User: The target is a bacterial 4-hydroxybenzoyl-CoA thioesterase, and the binder is a nanobody.

Target sequence: MSEPRPQPGRRADFLHFHAIPTRWMDNDVYGHVNNVVYYSWFDTAVNHYLVQQGALDIEHGEVIGLVIETQCNYFASVAFPDLIEVGVRVAHLGRSSVRYELGIFKAGEESAAARGHFVHVYVDRASRRPVALPEALRAALMPLTLLMPG

Starting nanobody: ELQLVESGGGLVQAGGSLTVSCAASGFALSNYVVGWSRQAPGKERELVAAILVLGILTYADTVKGRFTISRDNAKNTLYLQMNSLKPEDTAMYYCAKYEINSGPEKNYWGQGTQVTVSG

Here is the predicted structure of the unmutated complex.
């Protein structure tokens, strides 16, 4: 089955932004940020938001989130010393799972340099079986959901 | 001792308004994700509205535009203003301190206040 060609999209596609300066060491031997660094930016943006909102305690808790799927499409290169902004939205807020959509934007640009997603499944720490999202987490994620066009 | 005491429920006609409140003691509301959940007969408890630690307000889609959550930090009291009430809003309304990284059994819940909307 043919899928639509990935598009970079725009800043308006996202509901929360987290700024991250690139680092000298992020550039690979070809002079651009290595693609593995982009996944670290996704993870940082999501988890920083959750910690700030009181929805995640890194050290404690009976419920943890496991990444079960990640993907990224690249549209333009990024390099030190660019400042990037990671756009975050929640595409699906399920009973036990969350699909985050993320965009990497160079500061001042409206089109994304990269877009990706993470799927997190929340599980009981001891049994590792899926459990319902904690209410604090659901509450923090609800403002990041896009409403369907009327 | 942590306590959450709801009040202000009652019978109201469809289209009407009602404010419920929740007095908290033993913790500061501003330090936690706090809010309101409701449970209709035969249904699971559902999140209605919450205030995140940094003050962002969140609402279930079914109440967006009709309900307003607020907090008075000086009185350590949480409020839910409910406007344009519908019979579907009939439920026991619970004030909650939502625990981080935990299931609903670890949350602190009030005893609830009944809101009944007659058609």
């Amino acid at each position: 089955m043919s899928e639509p060609r990935p598009q970079p999209g725009r800043r308006a596609d996202f509901l929360h932004f987290h700024a991250i300066p690139t680092r000298w060491m992020d550039n690979d031997v070809y002079g651009h940020v290595n693609n593995v660094v982009y996944y670290s930016w996704f993870d940082t943006a999501v988890n920083h938001y959750l910690v700030q909102q009181g929805a995640l305690d890194i050290e404690h808790g009976e419920v943890i989130g496991l990444v079960i799927e990640t993907q990224c499409n690249y549209f333009a290169s990024v390099a030190f010393p660019d400042l990037i902004e990671v756009g975050v939205r929640v595409a699906h807020l399920g009973r036990s799972s969350v699909r985050y959509e993320l965009g990497i934007f160079k500061a001042g640009e409206e089109s994304a340099a990269a877009r990706g997603h993470f799927v997190h499944v929340y599980v009981d720490r001891a049994s590792r079986r899926p459990v319902a999202l904690p209410e604090a987490l659901r509450a923090a994620l609800m403002p990041l959901t896009l409403l369907m066009p009327g | 001792e942590l306590q959450l005491v709801e009040s202000g429920g009652g019978l109201v006609q469809a289209g009407g308004s009602l404010t419920v409140s929740c007095a908290a003691s033993g913790f500061a509301l501003s330090n936690y994700v706090v809010g309101w959940s409701r449970q209709a007969p035969g249904k699971e408890r559902e999140l209605v509205a919450a205030i995140l630690v940094l003050g962002i307000l969140t609402y279930a889609d079914t109440v967006k535009g009709r309900f307003t959550i607020s907090r008075d930090n000086a009185k350590n009291t949480l409020y839910l203003q409910m406007n344009s009430l519908k019979p579907e809003d009939t439920a026991m309304y619970y004030c909650a301190k939502y625990e981080i990284n935990s299931g609903p059994e670890k949350n602190y819940w009030g005893q609830g206040t009944q809101v009944t909307v007659s058609g």

Where is the binding site?

Model: It spans the target's helix and loop region from Q52 to V63, and a helix from E135 to P143. The nanobody's CDR2 lies against Q53, A139 and P143, while CDR3 reaches G54 to V63, E135 and A136. Numbering runs sequentially along each chain, with no antibody scheme. All structures and binding effects here are computed, not measured.

User: Can S102→T be regarded as beneficial for engaging the target?

Model: No, it is predicted to be inconsequential, so the start remains the baseline. In CDR3, serine only grazes the target's V63 and P134, and threonine adds just a faint touch on E62.

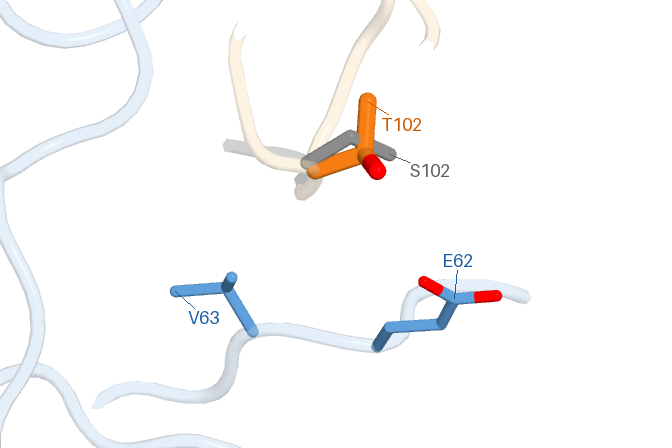
S102→T beside target E62 and V63, with the old side chain gray, the new one orange and target residues blue. Throughout, dashed lines are the polar contacts of just the one model drawn; the text goes by what most predictions agree on, which may be fewer bonds.

User: Does Y98→H give the target a stronger partner than the baseline?

Model: No, a weaker one is predicted, and tyrosine stays. Either ring at this CDR3 position rests on the target's E135 and A136, while contacts elsewhere shift both ways. The larger tyrosine may cover that end of the helix better.

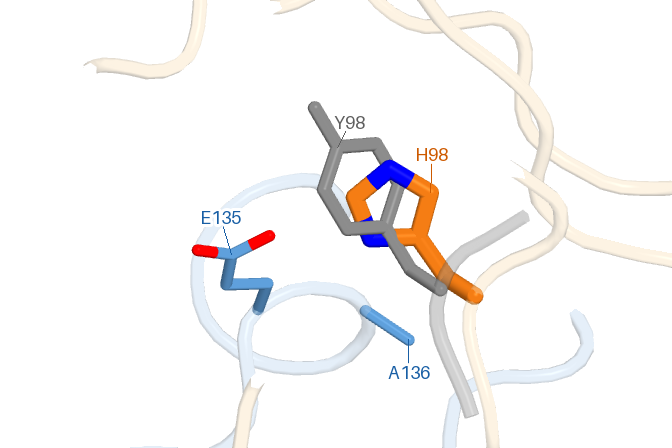
Y98→H beside target E135 and A136.

User: Indicate whether T58→S raises, lowers or preserves binding.

Model: It greatly raises predicted binding and enters the baseline. This CDR2 residue still lies against the target's A139 and P143, but now hydrogen-bonds to the A139 backbone. Losing the methyl group probably lets the hydroxyl approach more closely. The nanobody's framework K64 also reaches target L146.

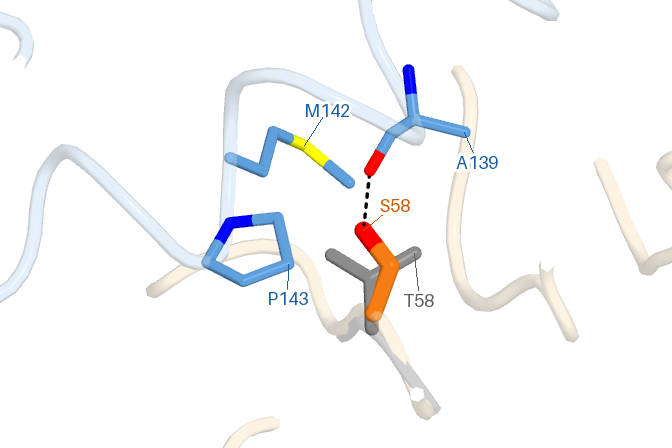
T58→S beside target A139, M142 and P143.

User: Does L54→V disrupt association with the target?

Model: Yes, modelled association suffers, so leucine stays. It extends from CDR2 onto the target's Q52 and Q53, which the shorter valine hardly reaches. The nanobody's neighbouring V53 and I56 lose contacts too, suggesting that leucine helps seat the loop.

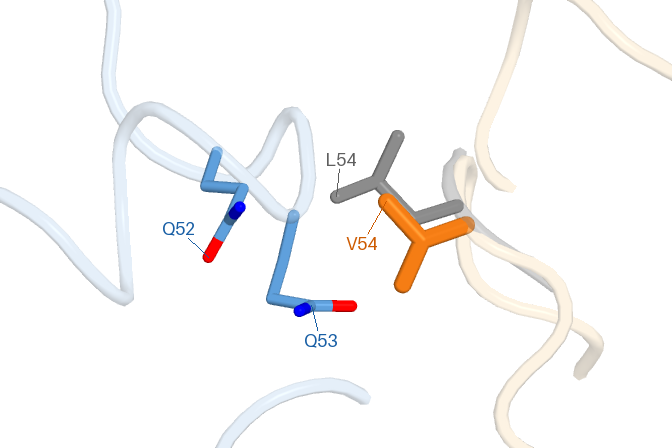
L54→V beside target Q52 and Q53.

User: Explain what L52→F + L57→I does to binding.

Model: It severely impairs predicted binding and is dropped. In CDR2, L52 fits among the target's Q53, A139 and A140, while L57 only brushes P143. The variant has no reliable placement. Phenylalanine may crowd the space between the helices, but neither mutation is tested alone.

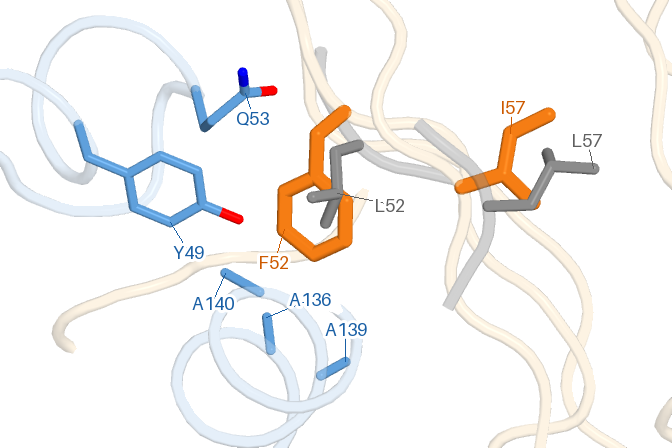
L52→F + L57→I with target Y49, Q53, A136, A139 and A140.

User: Can E99→A be regarded as beneficial?

Model: Yes, it is predicted to help, and it joins the baseline. Both residues make only glancing contact with the target's P134 and A136, but the adjacent CDR3 residue I100 gains packing on target A55. A small, uncharged side chain may let the loop settle better.

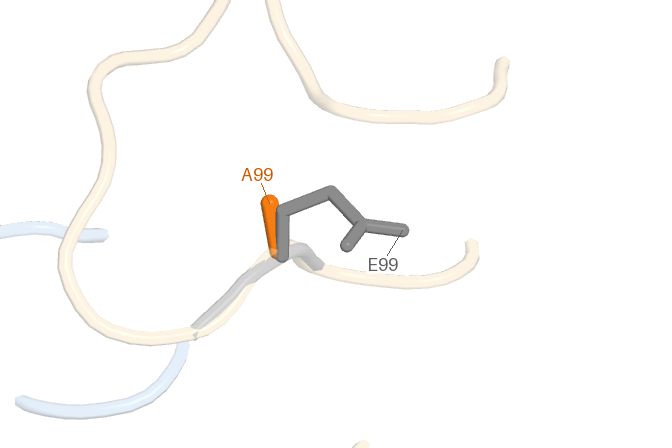
Close-up of E99→A in the nanobody.

User: Does V33→F + Y98→H make a stronger partner?

Model: No, a far weaker one is predicted, and the baseline stands. CDR1's V33 normally meets the target's G54 and A136, and Y98 covers E135 and A136. The new contacts are uncertain because no dependable complex emerges. Histidine is unfavorable alone in the earlier variant, and phenylalanine may add crowding.

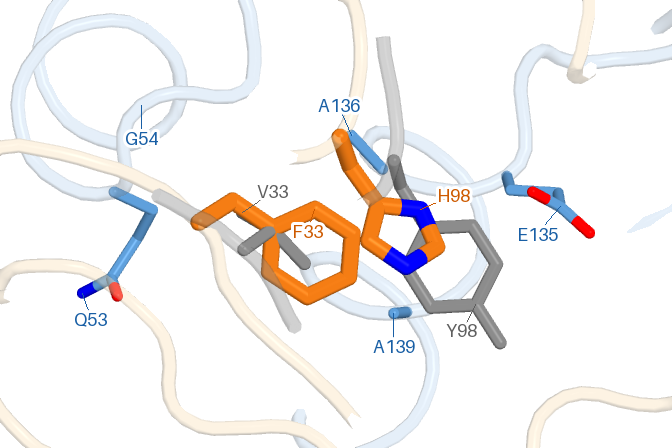
V33→F + Y98→H with target Q53, G54, E135, A136 and A139.

User: Does S58→W + Y59→R raise, lower or preserve binding?

Model: It sharply lowers computed binding, so neither is kept. Tryptophan lies on the target's M142 and P143 but gives up serine's hydrogen bond to A139, and framework L47 loses its hold on that helix. Arginine lacks even tyrosine's light touch on M142. Bulk at 58 is a plausible cause, though not isolated.

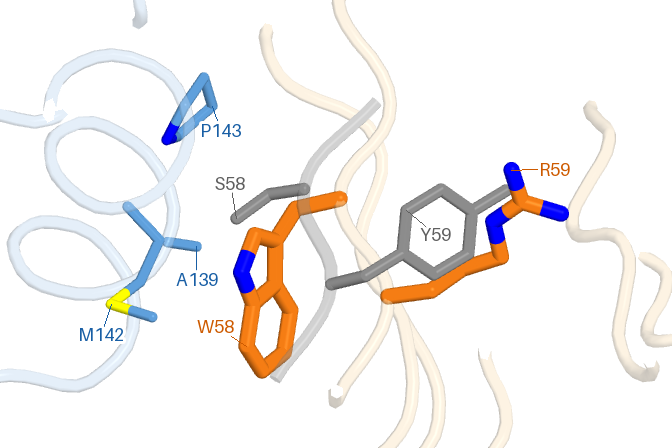
S58→W + Y59→R with target A139, M142 and P143.

User: Does A50→W + V53→Y disrupt association?

Model: Yes, severely in the prediction, and the pair is discarded. In the baseline's CDR2, A50 skims target A139, while V53 contacts Q53 and G54 and shares a backbone hydrogen bond with Q53. The variant cannot be placed with confidence, perhaps because the rings need more room than is available.

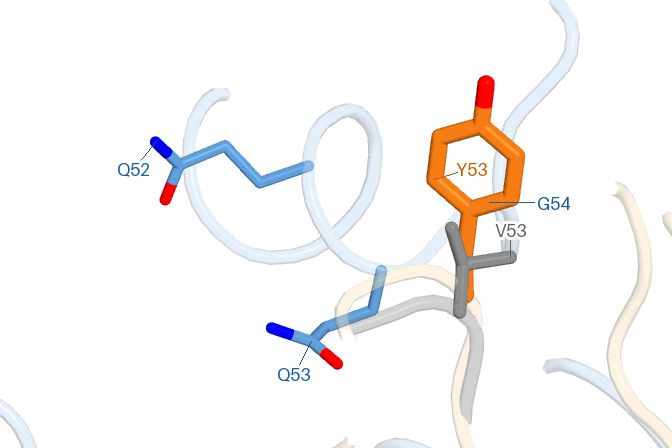
V53→Y beside target Q52, Q53 and G54.

User: What does A99→M + K106→M do to binding?

Model: It is expected to impair binding greatly, so the baseline holds. Methionine at 99 scarcely meets target A136, and the nanobody's I100 loses its packing on A55. At 106, also in CDR3, neutral methionine cannot replace lysine's salt bridge to target E62. Either loss could matter.

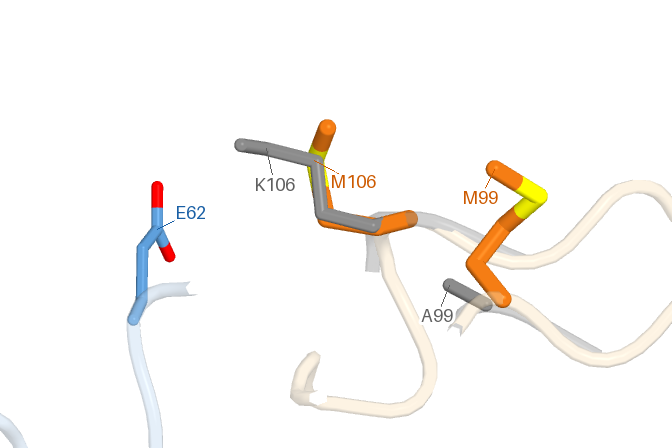
A99→M + K106→M with target E62.

User: Is V53→H beneficial for engagement?

Model: No, it is predicted to be detrimental, and valine stays. Histidine keeps valine's contacts and adds a hydrogen bond to the target's G54 backbone. However, the nanobody's L54 and N101 lose hydrogen bonds to target Q53 and H60, respectively, which may outweigh the local gain.

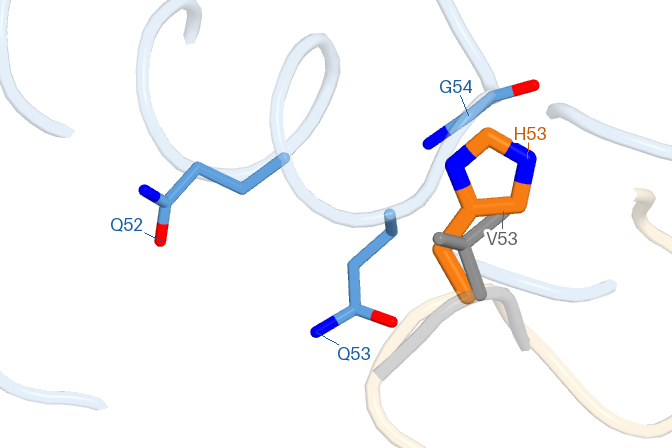
V53→H beside target Q52, Q53 and G54.

User: Does S102→E give the target a stronger partner?

Model: No, an equivalent one by prediction, so it is not adopted. Glutamate lies against the target's G61 and E62, where serine makes little contact. Repulsion from the similarly charged E62 may cancel the benefit.

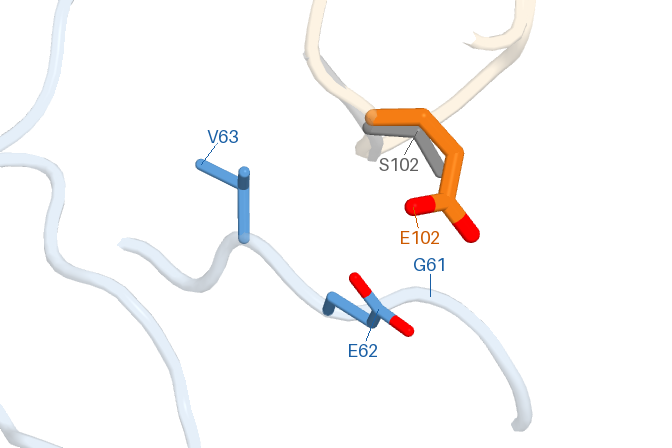
S102→E beside target G61, E62 and V63.

User: Indicate whether I100→P + S102→F raises, lowers or preserves binding.

Model: It raises predicted binding, and both enter the baseline. Proline keeps isoleucine's contacts with the target's A55, L56 and D57, though not G54. Phenylalanine spreads over H60, G61 and E62 without adding charge. Between them, the nanobody's N101 trades a hydrogen bond to the H60 backbone for one to V63. Proline may stiffen CDR3 while the ring adds packing, but their contributions cannot be separated.

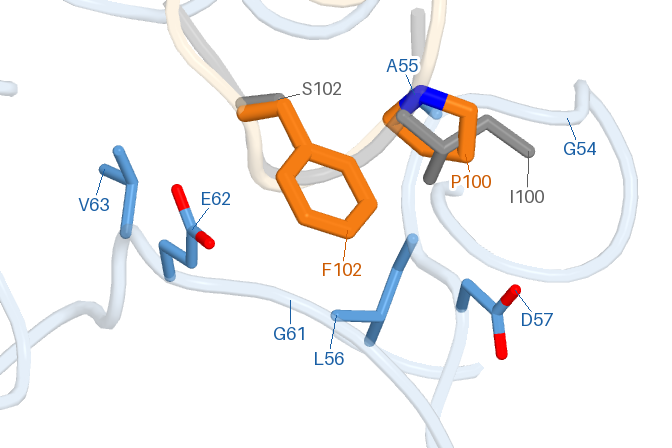
I100→P + S102→F with target G54 to D57 and G61 to V63.

User: Does L57→Q disrupt association?

Model: No, modelled association is essentially unaffected, and the baseline keeps leucine. Both side chains only skim target P143, which may be why a polar replacement is tolerated.

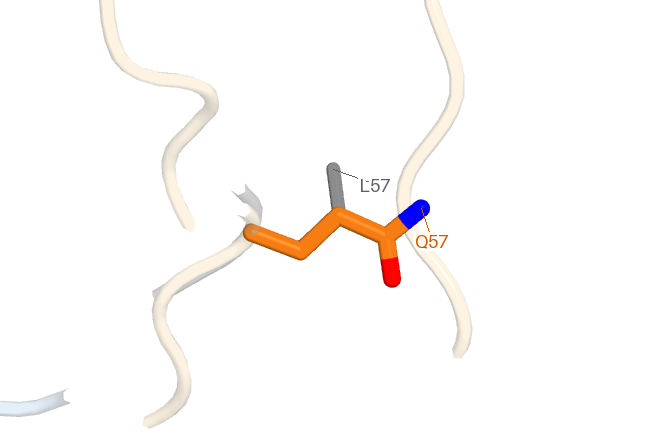
Close-up of L57→Q in the nanobody.

User: Explain what P100→W + N101→I does to binding.

Model: It greatly impairs predicted binding and is not kept. P100 normally rests on the target's A55 to D57, and N101 hydrogen-bonds to the backbone of D57, E62 and V63. No trustworthy arrangement emerges for the variant. Isoleucine's side chain cannot form asparagine's hydrogen bonds, and tryptophan may be too large.

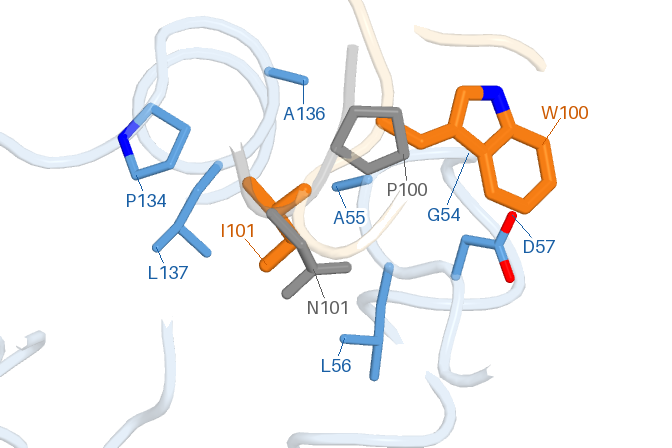
P100→W + N101→I with target G54 to D57, P134, A136 and L137.

User: Can P100→I + E105→Y be regarded as beneficial?

Model: No, it is predicted to be strongly detrimental, leaving the baseline unchanged. Isoleucine meets the target's A55 and D57 but misses L56. Tyrosine removes a negative charge from CDR3 near target E62, yet finds no lasting contact. The nanobody's N101 loses its backbone pairing with E62 and V63, suggesting that the loop shifts.

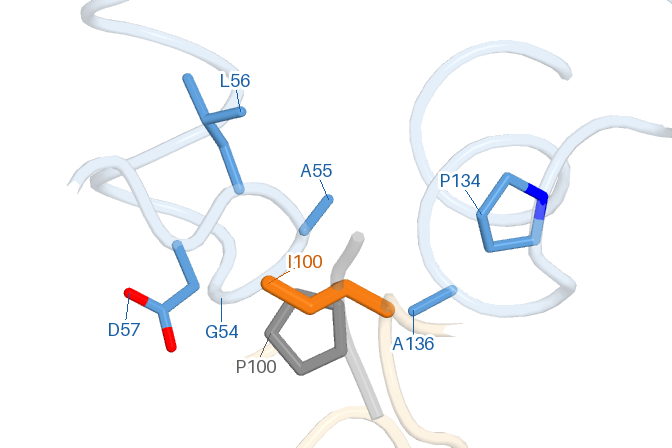
P100→I beside target G54 to D57, P134 and A136.

User: Does V33→I + K106→I make a stronger partner than the baseline?

Model: No, a far weaker one is expected, and both are dropped. Isoleucine at 33 adds contact with the target's Q53 and A55, but the salt bridge from 106 to E62 disappears, and the nanobody's P100 and N101 lose contacts. Both variants lacking K106 fare badly, which points to the salt bridge, although each carries another mutation.

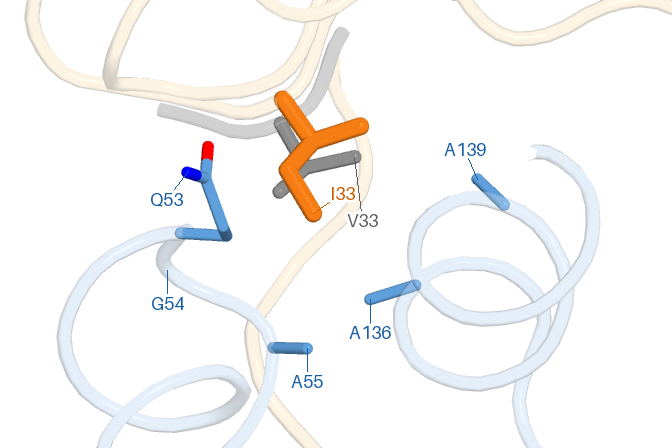
V33→I beside target Q53, G54, A55, A136 and A139.

User: Does I56→N + P100→G raise, lower or preserve binding?

Model: It roughly preserves computed binding, so the baseline stays. In CDR2, asparagine exchanges packing on the target's Q53 and P143 for a hydrogen bond to Q53. Glycine gives up proline's packing, but the nanobody's N101 gains a backbone hydrogen bond to target A55, and F102 reaches D57. These gains may offset the losses.

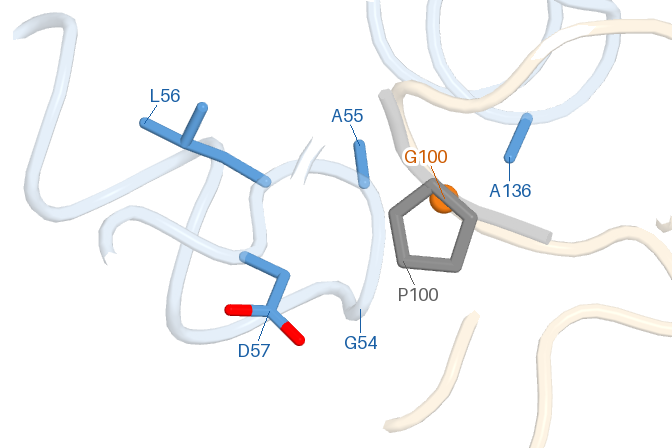
P100→G beside target G54 to D57 and A136.

User: Which design ranks best overall?

Model: The one carrying T58→S + E99→A + I100→P + S102→F. It is predicted to bind far better than the start, with a confidently modelled interface.

Final sequence: ELQLVESGGGLVQAGGSLTVSCAASGFALSNYVVGWSRQAPGKERELVAAILVLGILSYADTVKGRFTISRDNAKNTLYLQMNSLKPEDTAMYYCAKYAPNFGPEKNYWGQGTQVTVSG

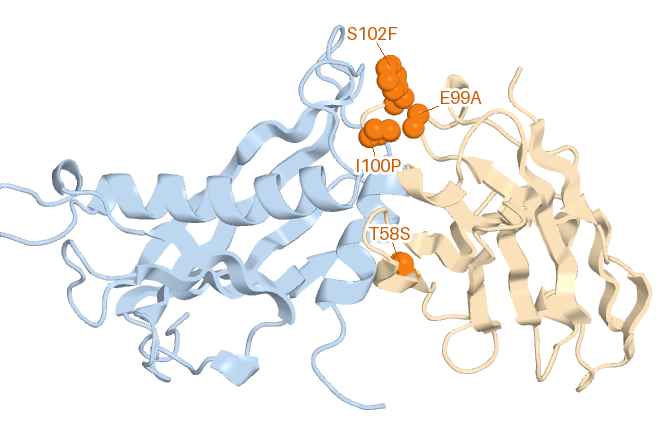
The whole final complex, with the target pale blue, the nanobody pale orange and side chains that differ from the start as orange spheres.

User: What does this target want from a binder?

Model: Against the target's helices, the predictions favor a close fit: serine at nanobody position 58 to bond with the A139 backbone, aliphatic V33, L52, V53 and L54 around Q53 and G54, and Y98 over E135 and A136.

Along the target's loop, they favor a CDR3 with a small residue at 99, N101 for hydrogen bonds to the backbone, and positive K106 opposite E62. P100 and F102 help as a pair, though glycine at 100 is tolerated alongside N56. Position 57 accepts glutamine as well as leucine.

They disfavor shortening L54 and placing histidine at 53 or 98. On the less certain evidence of paired mutations, they also argue against removing N101 or K106, and against large rings at 33, 50, 52, 53, 58, 100 or 105.